The surface this antibody Fv covers on its target, a bacterial anti-sigma factor, is mostly helical, with a short stretch of loop alongside. It mixes exposed aromatic and aliphatic side chains with acidic, basic and other polar ones.

Target sequence: MKQTDEITIKLGKDEALVLFEFLSRINDKDSKEIFEDQAEQKTLWILEGQLEKQLVEPFKPDYKDIIKEARNKIRDEE

Starting Fv: VH: QVQLVQSGAEVKKPGASVKVSCKGSGYPLILLAIHWVRQAPGQRLEWIGEIASYNGSKKYNQKFKGRVTLTVDISASTAYMELSSLRSEDTAVYYCARNRIIAYLGEVSWIWGQGTLVTVSS VL: DVVMTQSPLSLPVTPGEPASISCRSSQSVLDDDGGTLFNWYLQKPGQSPQLLIYGVSVRASGVPDRFSGSGSGTDFTLKISRVEAEDVGVYYCMQLRNSVLTFGQGTKVEIK

Modelled complex:
């Protein structure tokens, strides 16, 4: 029996795409005030990396339409 | 700005080992996989292997399996490639590289280290 | 395993003229769960490779529009509509399939 300290989270594709774009933006900023410490920042880097490995859509020519549609599906209606 | 800075050139004798470092700066190295690629003089680019920074999982080109060890020191933002039992045909420029997806800008790039010349000669 | 074959291996050109480089993959470039990518790189003398085209046809940031990529399945083409002096170097196609990078032999473009 394998032992592991890992947990698994399931996201729909649209949720994964929106989260990945958000993480890409926040992790690209030089903005330390939103983190309590570097552990939070490092955790977000790891999460971005895991999503990056799973997603092919950012490499597609129509990626901007894909992400726009994903955001539309997730947002609540006004 | 993301950069990969590699250790300096090395001259080694056959049978020795070499350990090349690849340090990430700017955007952290711990994002996704680091690939190692080499180029012998006048030869094509040759993939050595990949290490996934976040959990240390590794894939090796079968040609190098048994002689190559890939590691990551996450706290130092540094990846390492160690090649043992060096031969003259291992003389090459060794590169680290990673894919960078800037999703919120809709851009993709590849970040390459500057290369490390390893010369194996008797 | 994937084999990438480029043609031609040497391409002397006159500045201002077009150039075309072919790459054939032994396995089809398909969207699958393993993430298959097809890229073109330029390696100028003494430099690391630089990305020109990703996703078969998407120009990387900062790459002039004289560079274009096309193809599908196993056959891919890089075109330079008007070669300039700074375009000299070795061009590589690359496939990333299931985390494995595979490169073509390279095509040396030089001014004749």
């Amino acid at each position: 029996m394998k032992q592991t300290d890992e947990i698994t989270i399931k996201l729909g594709k649209d949720e994964a795409l929106v989260l990945f774009e958000f993480l890409s933006r926040i992790n690209d900023k030089d903005s330390k005030e939103i983190f309590e410490d570097q552990a939070e920042q490092k955790t977000l880097w790891i999460l971005e990396g895991q999503l990056e490995k799973q997603l092919v859509e950012p490499f597609k020519p129509d990626y901007k339409d894909i992400i726009k549609e994903a955001r539309n599906k997730i947002r609540d209606e006004e | 700005q993301v950069q990969l800075v590699q250790s300096g050139a090395e001259v080694k004798k056959p049978g020795a080992s070499v350990k090349v470092s690849c340090k990430g700066s700017g955007y952290p190295l711990i994002l996704l996989a680091i690939h190692w690629v080499r180029q012998a003089p006048g030869q094509r680019l040759e993939w050595i292997g990949e290490i996934a920074s976040y959990n240390g999982s590794k894939k090796y080109n079968q040609k190098f399996k048994g002689r190559v060890t890939l590691t990551v020191d996450i706290s130092a933002s540094t990846a390492y490639m160690e090649l043992s039992s060096l031969r003259s045909e291992d003389t090459a420029v060794y590169y680290c590289a990673r894919n960078r997806i800037i999703a919120y800008l809709g851009e993709v790039s590849w970040i390459w280290g500057q290369g490390t010349l390893v010369t194996v000669s008797s | 395993d994937v084999v990438m074959t480029q043609s031609p291996l040497s391409l002397p050109v006159t500045p201002g003229e077009p150039a075309s480089i072919s790459c054939r993959s032994s396995q089809s470039v398909l969207d699958d769960d393993g993430g298959t990518l097809f890229n073109w790189y330029l390696q100028k003398p003494g430099q690391s490779p630089q990305l020109l085209i990703y996703g078969v046809s998407v120009r990387a940031s900062g790459v002039p529009d004289r560079f274009s990529g096309s193809g599908s399945g196993t056959d891919f083409t890089l075109k330079i509509s008007r070669v300039e002096a700074e375009d000299v170097g070795v061009y590589y196609c690359m496939q990333l399939r299931n985390s494995v990078l595979t490169f073509g032999q390279g095509t040396k473009v030089e001014i004749k």

All structures and outcomes here are computed, so each verdict describes the quality of a predicted interface and none has been tested in the lab. Numbering runs sequentially along each chain and follows no antibody scheme. Binder residues always carry VH or VL, and residues without a prefix belong to the target. Each candidate makes one change to the template, meaning the best design so far.

At the start, CDR-H3 lies across F20, E21, S24, R25, D28, E52, P58 and F59. CDR-H1 meets N27, W45, E48 and G49, CDR-H2 reaches Q50 and K53, and the light chain rests against F59 and P61.

VH N99V, in CDR-H3, scores about level with the starting design, which stays the template. Valine lies against F59 just as the asparagine does, while nearby VH I101 loses its backbone hydrogen bond to E52 and its contact with P58. Simply making this side chain nonpolar brings no net gain.

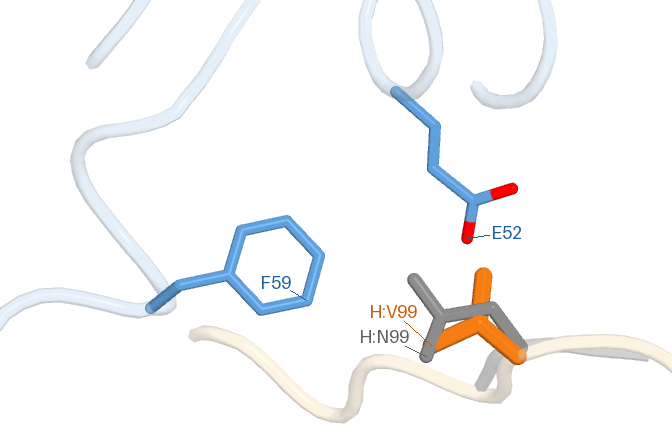
VH N99V beside target E52 and F59, with the old side chain in gray, the new one in orange and target residues in blue. Throughout, dashed lines are the polar contacts of just the one model drawn; the text counts only contacts that most of the models share.

VH Y104I is predicted to be damaging and is dropped. This CDR-H3 tyrosine lies along E21, S24, R25 and D28 and hydrogen bonds to D28. With isoleucine the binder cannot be placed reliably, so there are no new contacts to compare. Presumably a short, branched side chain can replace neither the broad ring nor its hydroxyl.

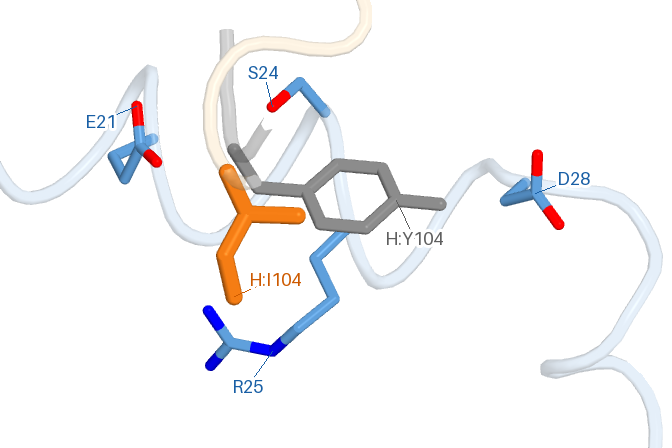
VH Y104I with target E21, S24, R25 and D28.

Next door, VH A103Y scores below the template, so alanine stays. The alanine sits against F20 and E21, and its backbone hydrogen bonds to S24. The tyrosine version gives no trustworthy bound structure. A likely reason is that the loop runs too close to the helix here to leave room for a ring.

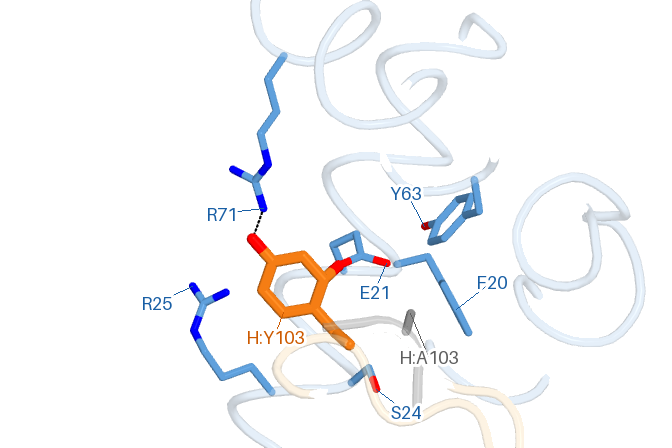
VH A103Y among target F20, E21, S24, R25, Y63 and R71.

In CDR-H1, VH P28E is predicted to be tolerated, without a gain that would carry it forward. Glutamate keeps the proline's contact with W45. Meanwhile VH Y27 loses its contact with N27 and its hydrogen bond to E48, and VH L32 leaves G49, which suggests that these interactions are fairly dispensable.

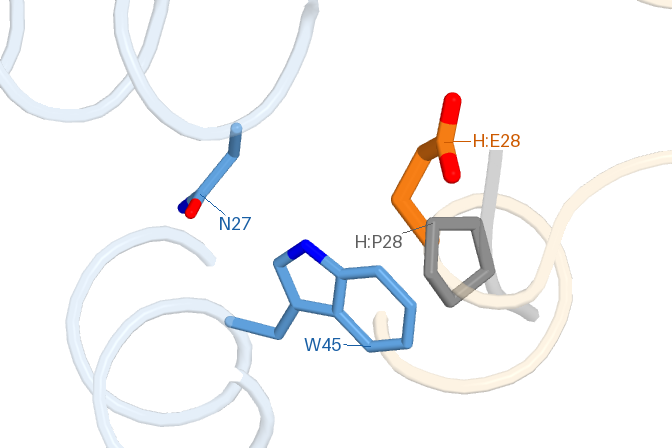
VH P28E near target N27 and W45.

With VH L31R the modelled interaction gets stronger, and this candidate becomes the template. The CDR-H1 leucine touches only W45. Arginine keeps that contact, lies against N27, hydrogen bonds to the N27 backbone and forms salt bridges with D28 and E48. Its chemistry seems well matched to an aromatic ring flanked by acids, since it has a hydrocarbon stem for the ring and a positive tip for the carboxylates.

The neighbours adjust too. VH I30 gains contact with I46, and VH Y54 gains a hydrogen bond to the G49 backbone, while VH Y27 lets go of N27 and E48 and VH L32 comes off G49.

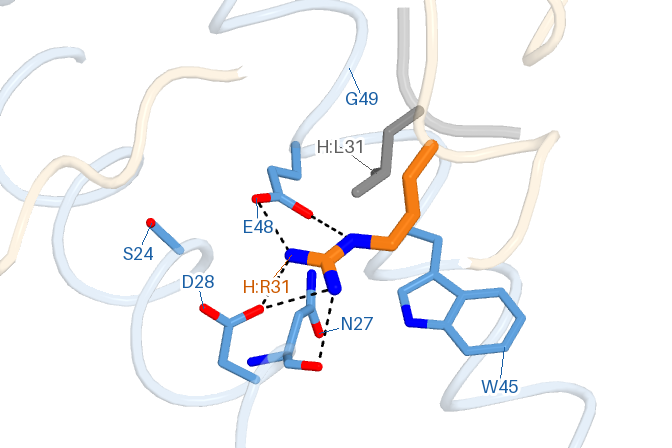
VH L31R with target S24, N27, D28, W45, E48 and G49.

VL D32G, in CDR-L1, makes no real difference to the prediction and is not kept. Neither aspartate nor glycine holds a consistent contact with the target, so there is apparently little at the interface for this change to affect.

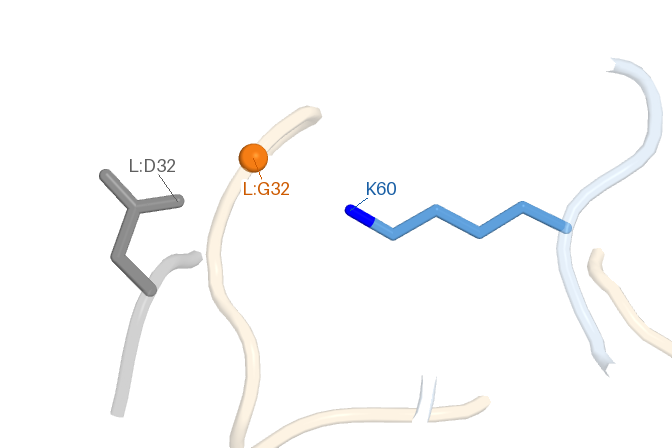
VL D32G and target K60, with the old binder laid onto the new pose.

VH R31V is expected to hurt, and the template keeps its arginine. Valine makes no lasting contact with the target, giving up the salt bridges to D28 and E48 along with the interactions with N27 and W45. VH I30 also slips off W45. VH Y27 recovers its hydrogen bond to E48, but that appears to be poor compensation.

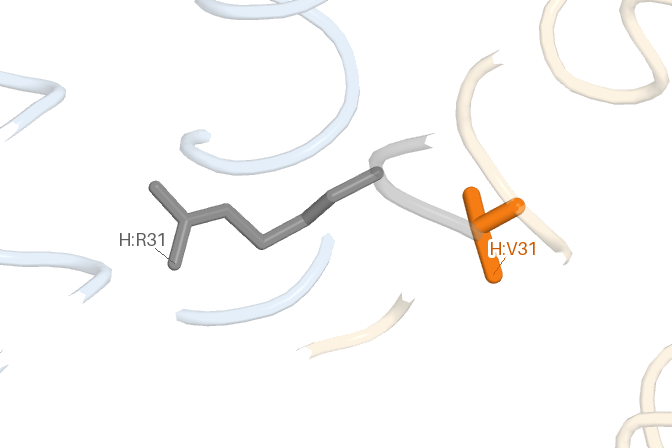
VH R31V with the old binder laid onto the new pose and no target residue near enough to draw.

Back in CDR-L1, VL G35L scores about the same as the template, which is left as it is. Glycine only grazes V56, whereas leucine settles against both K53 and V56. The contacts do not explain why the added packing brings no benefit.

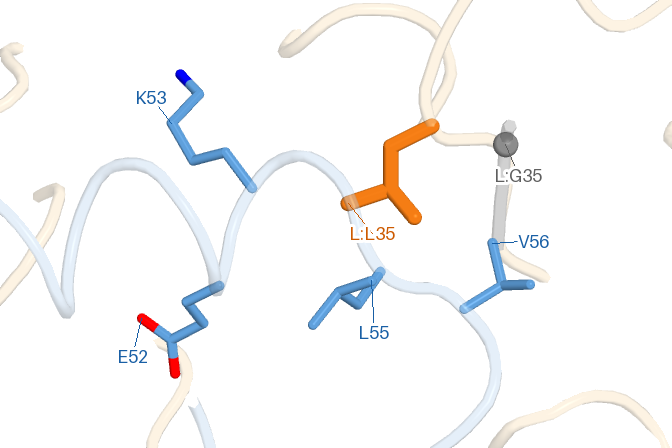
VL G35L beside target E52, K53, L55 and V56.

Trimming a CDR-H3 side chain with VH I101V is predicted to be neutral, and isoleucine stays. Valine touches the same residues, F20, E52, P58 and F59, and keeps the backbone hydrogen bond to E52. This largely hydrophobic patch does not seem to need the extra carbon.

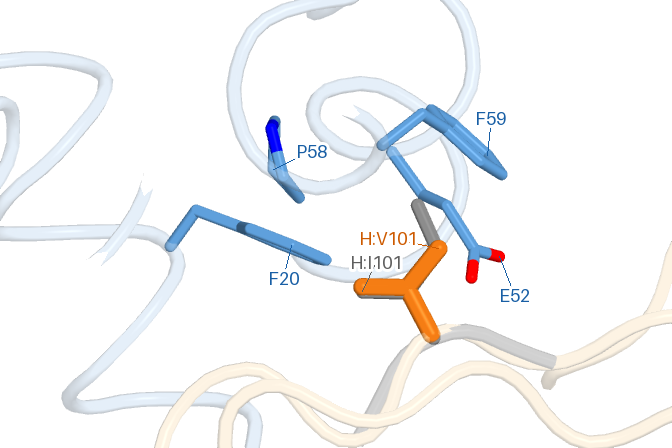
VH I101V among target F20, E52, P58 and F59.

The modelled interaction gets weaker with VH R31I, which is set aside. Isoleucine still reaches W45 but offers nothing to N27, D28 or E48. VH I30 loses W45 and I46, and VH Y54 loses its hydrogen bond to G49, although VH R98 picks up a salt bridge with E52. Leucine, valine and isoleucine all fall short of arginine here, which points to reach and charge as the useful properties.

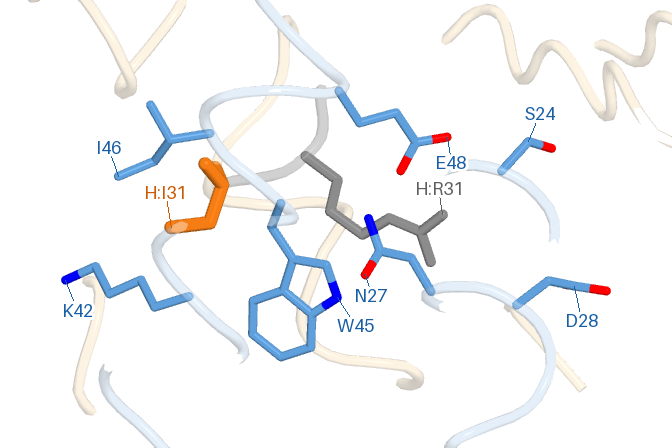
VH R31I with target S24, N27, D28, K42, W45, I46 and E48.

VH I30M, also in CDR-H1, scores below the template and is discarded. Isoleucine nestles against K42, W45 and I46, while methionine holds on to W45 alone. Both are hydrophobic, so the difference is probably shape, with a compact, branched side chain fitting between these helical turns better than a long, flexible one.

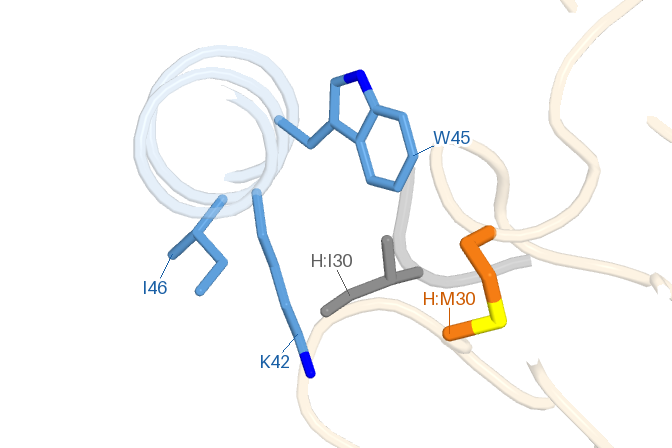
VH I30M beside target K42, W45 and I46.

VH N99Y is predicted to be advantageous and joins VH L31R in the template. Asparagine touches only F59, whereas tyrosine lies against both F59 and E52. Valine, tried on the starting design, also touches only F59 and gives no gain. The benefit therefore seems to come from a ring large enough to span both residues, more than from hydrophobicity alone.

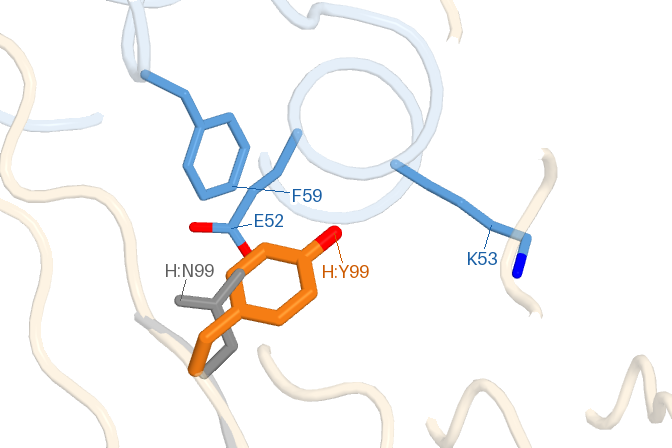
VH N99Y with target E52, K53 and F59.

VH I101M leaves the modelled interaction essentially unchanged and is not adopted. Methionine reproduces the isoleucine's contacts with F20, E52, P58 and F59, and the backbone hydrogen bond to E52 survives. The same swap is costly at VH position 30, so this site looks more forgiving of shape.

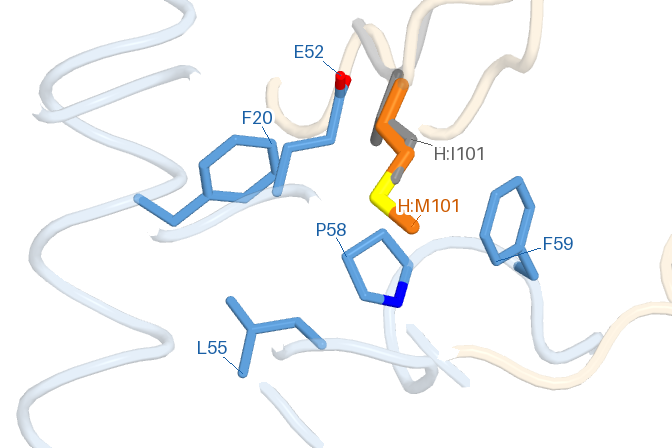
VH I101M among target F20, E52, L55, P58 and F59.

In CDR-H1, VH L32G scores above the template and is carried forward with VH L31R/N99Y. The leucine has no stable contact with the target in this background, and glycine only brushes G49 and E52. VH Y54 even loses its hydrogen bond to the G49 backbone, so the contacts do not account for the gain. Removing idle bulk or freeing the backbone might let the loop sit more comfortably, but that is conjecture.

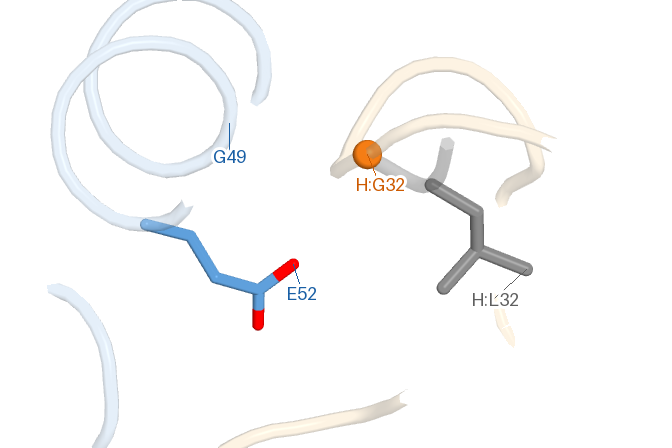
VH L32G near target G49 and E52.

VL D31F is expected neither to help nor to hurt, and the template stands. The CDR-L1 aspartate makes only glancing contact with K60, and phenylalanine rests against it more fully. Trading a charge near that lysine for a ring alongside it may be a roughly even exchange.

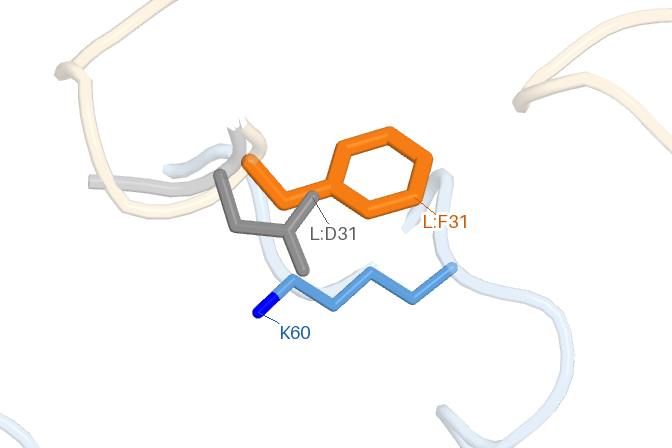
VL D31F beside target K60.

The best design overall is VH L31R/L32G/N99Y with the light chain unchanged. It scores far above the starting Fv, and its interface is predicted with confidence.

Final Fv: VH: QVQLVQSGAEVKKPGASVKVSCKGSGYPLIRGAIHWVRQAPGQRLEWIGEIASYNGSKKYNQKFKGRVTLTVDISASTAYMELSSLRSEDTAVYYCARYRIIAYLGEVSWIWGQGTLVTVSS VL: DVVMTQSPLSLPVTPGEPASISCRSSQSVLDDDGGTLFNWYLQKPGQSPQLLIYGVSVRASGVPDRFSGSGSGTDFTLKISRVEAEDVGVYYCMQLRNSVLTFGQGTKVEIK

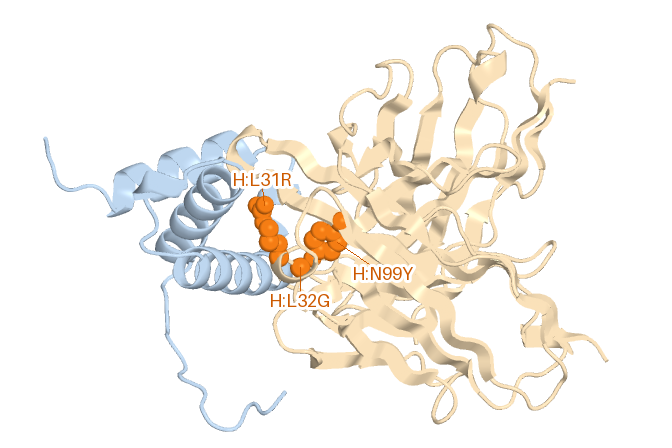
The whole final complex, with the target in pale blue, the binder in pale orange and the side chains that differ from the start as orange spheres.

Against this target, the predictions favor an interface carried mainly by CDR-H1 and CDR-H3. In CDR-H1 they favor arginine at VH position 31, lying on W45 while engaging N27, D28 and E48. Beside it they prefer a branched isoleucine at VH position 30, against K42, W45 and I46, and glycine over leucine at VH position 32.

In CDR-H3 they favor tyrosine at VH position 99 to span E52 and F59. VH position 101 takes isoleucine, valine or methionine about equally well on the patch formed by F20, P58 and F59. VH position 103 does better staying small, with its backbone close to S24, and VH position 104 does better as a tyrosine that can hydrogen bond to D28. The VH E50 salt bridge with K53 and the contacts of VH V108, VL L37 and VL Y54 with F59 appear in both the starting and final designs, though no candidate tests them.

The changes predicted to hurt, and so to avoid, are an aliphatic residue in place of VH R31, methionine at VH position 30, a bulky ring at VH position 103 and isoleucine in place of VH Y104. Extra hydrophobic contact from CDR-L1 toward K53, V56 or K60 is tolerated but brings no predicted advantage.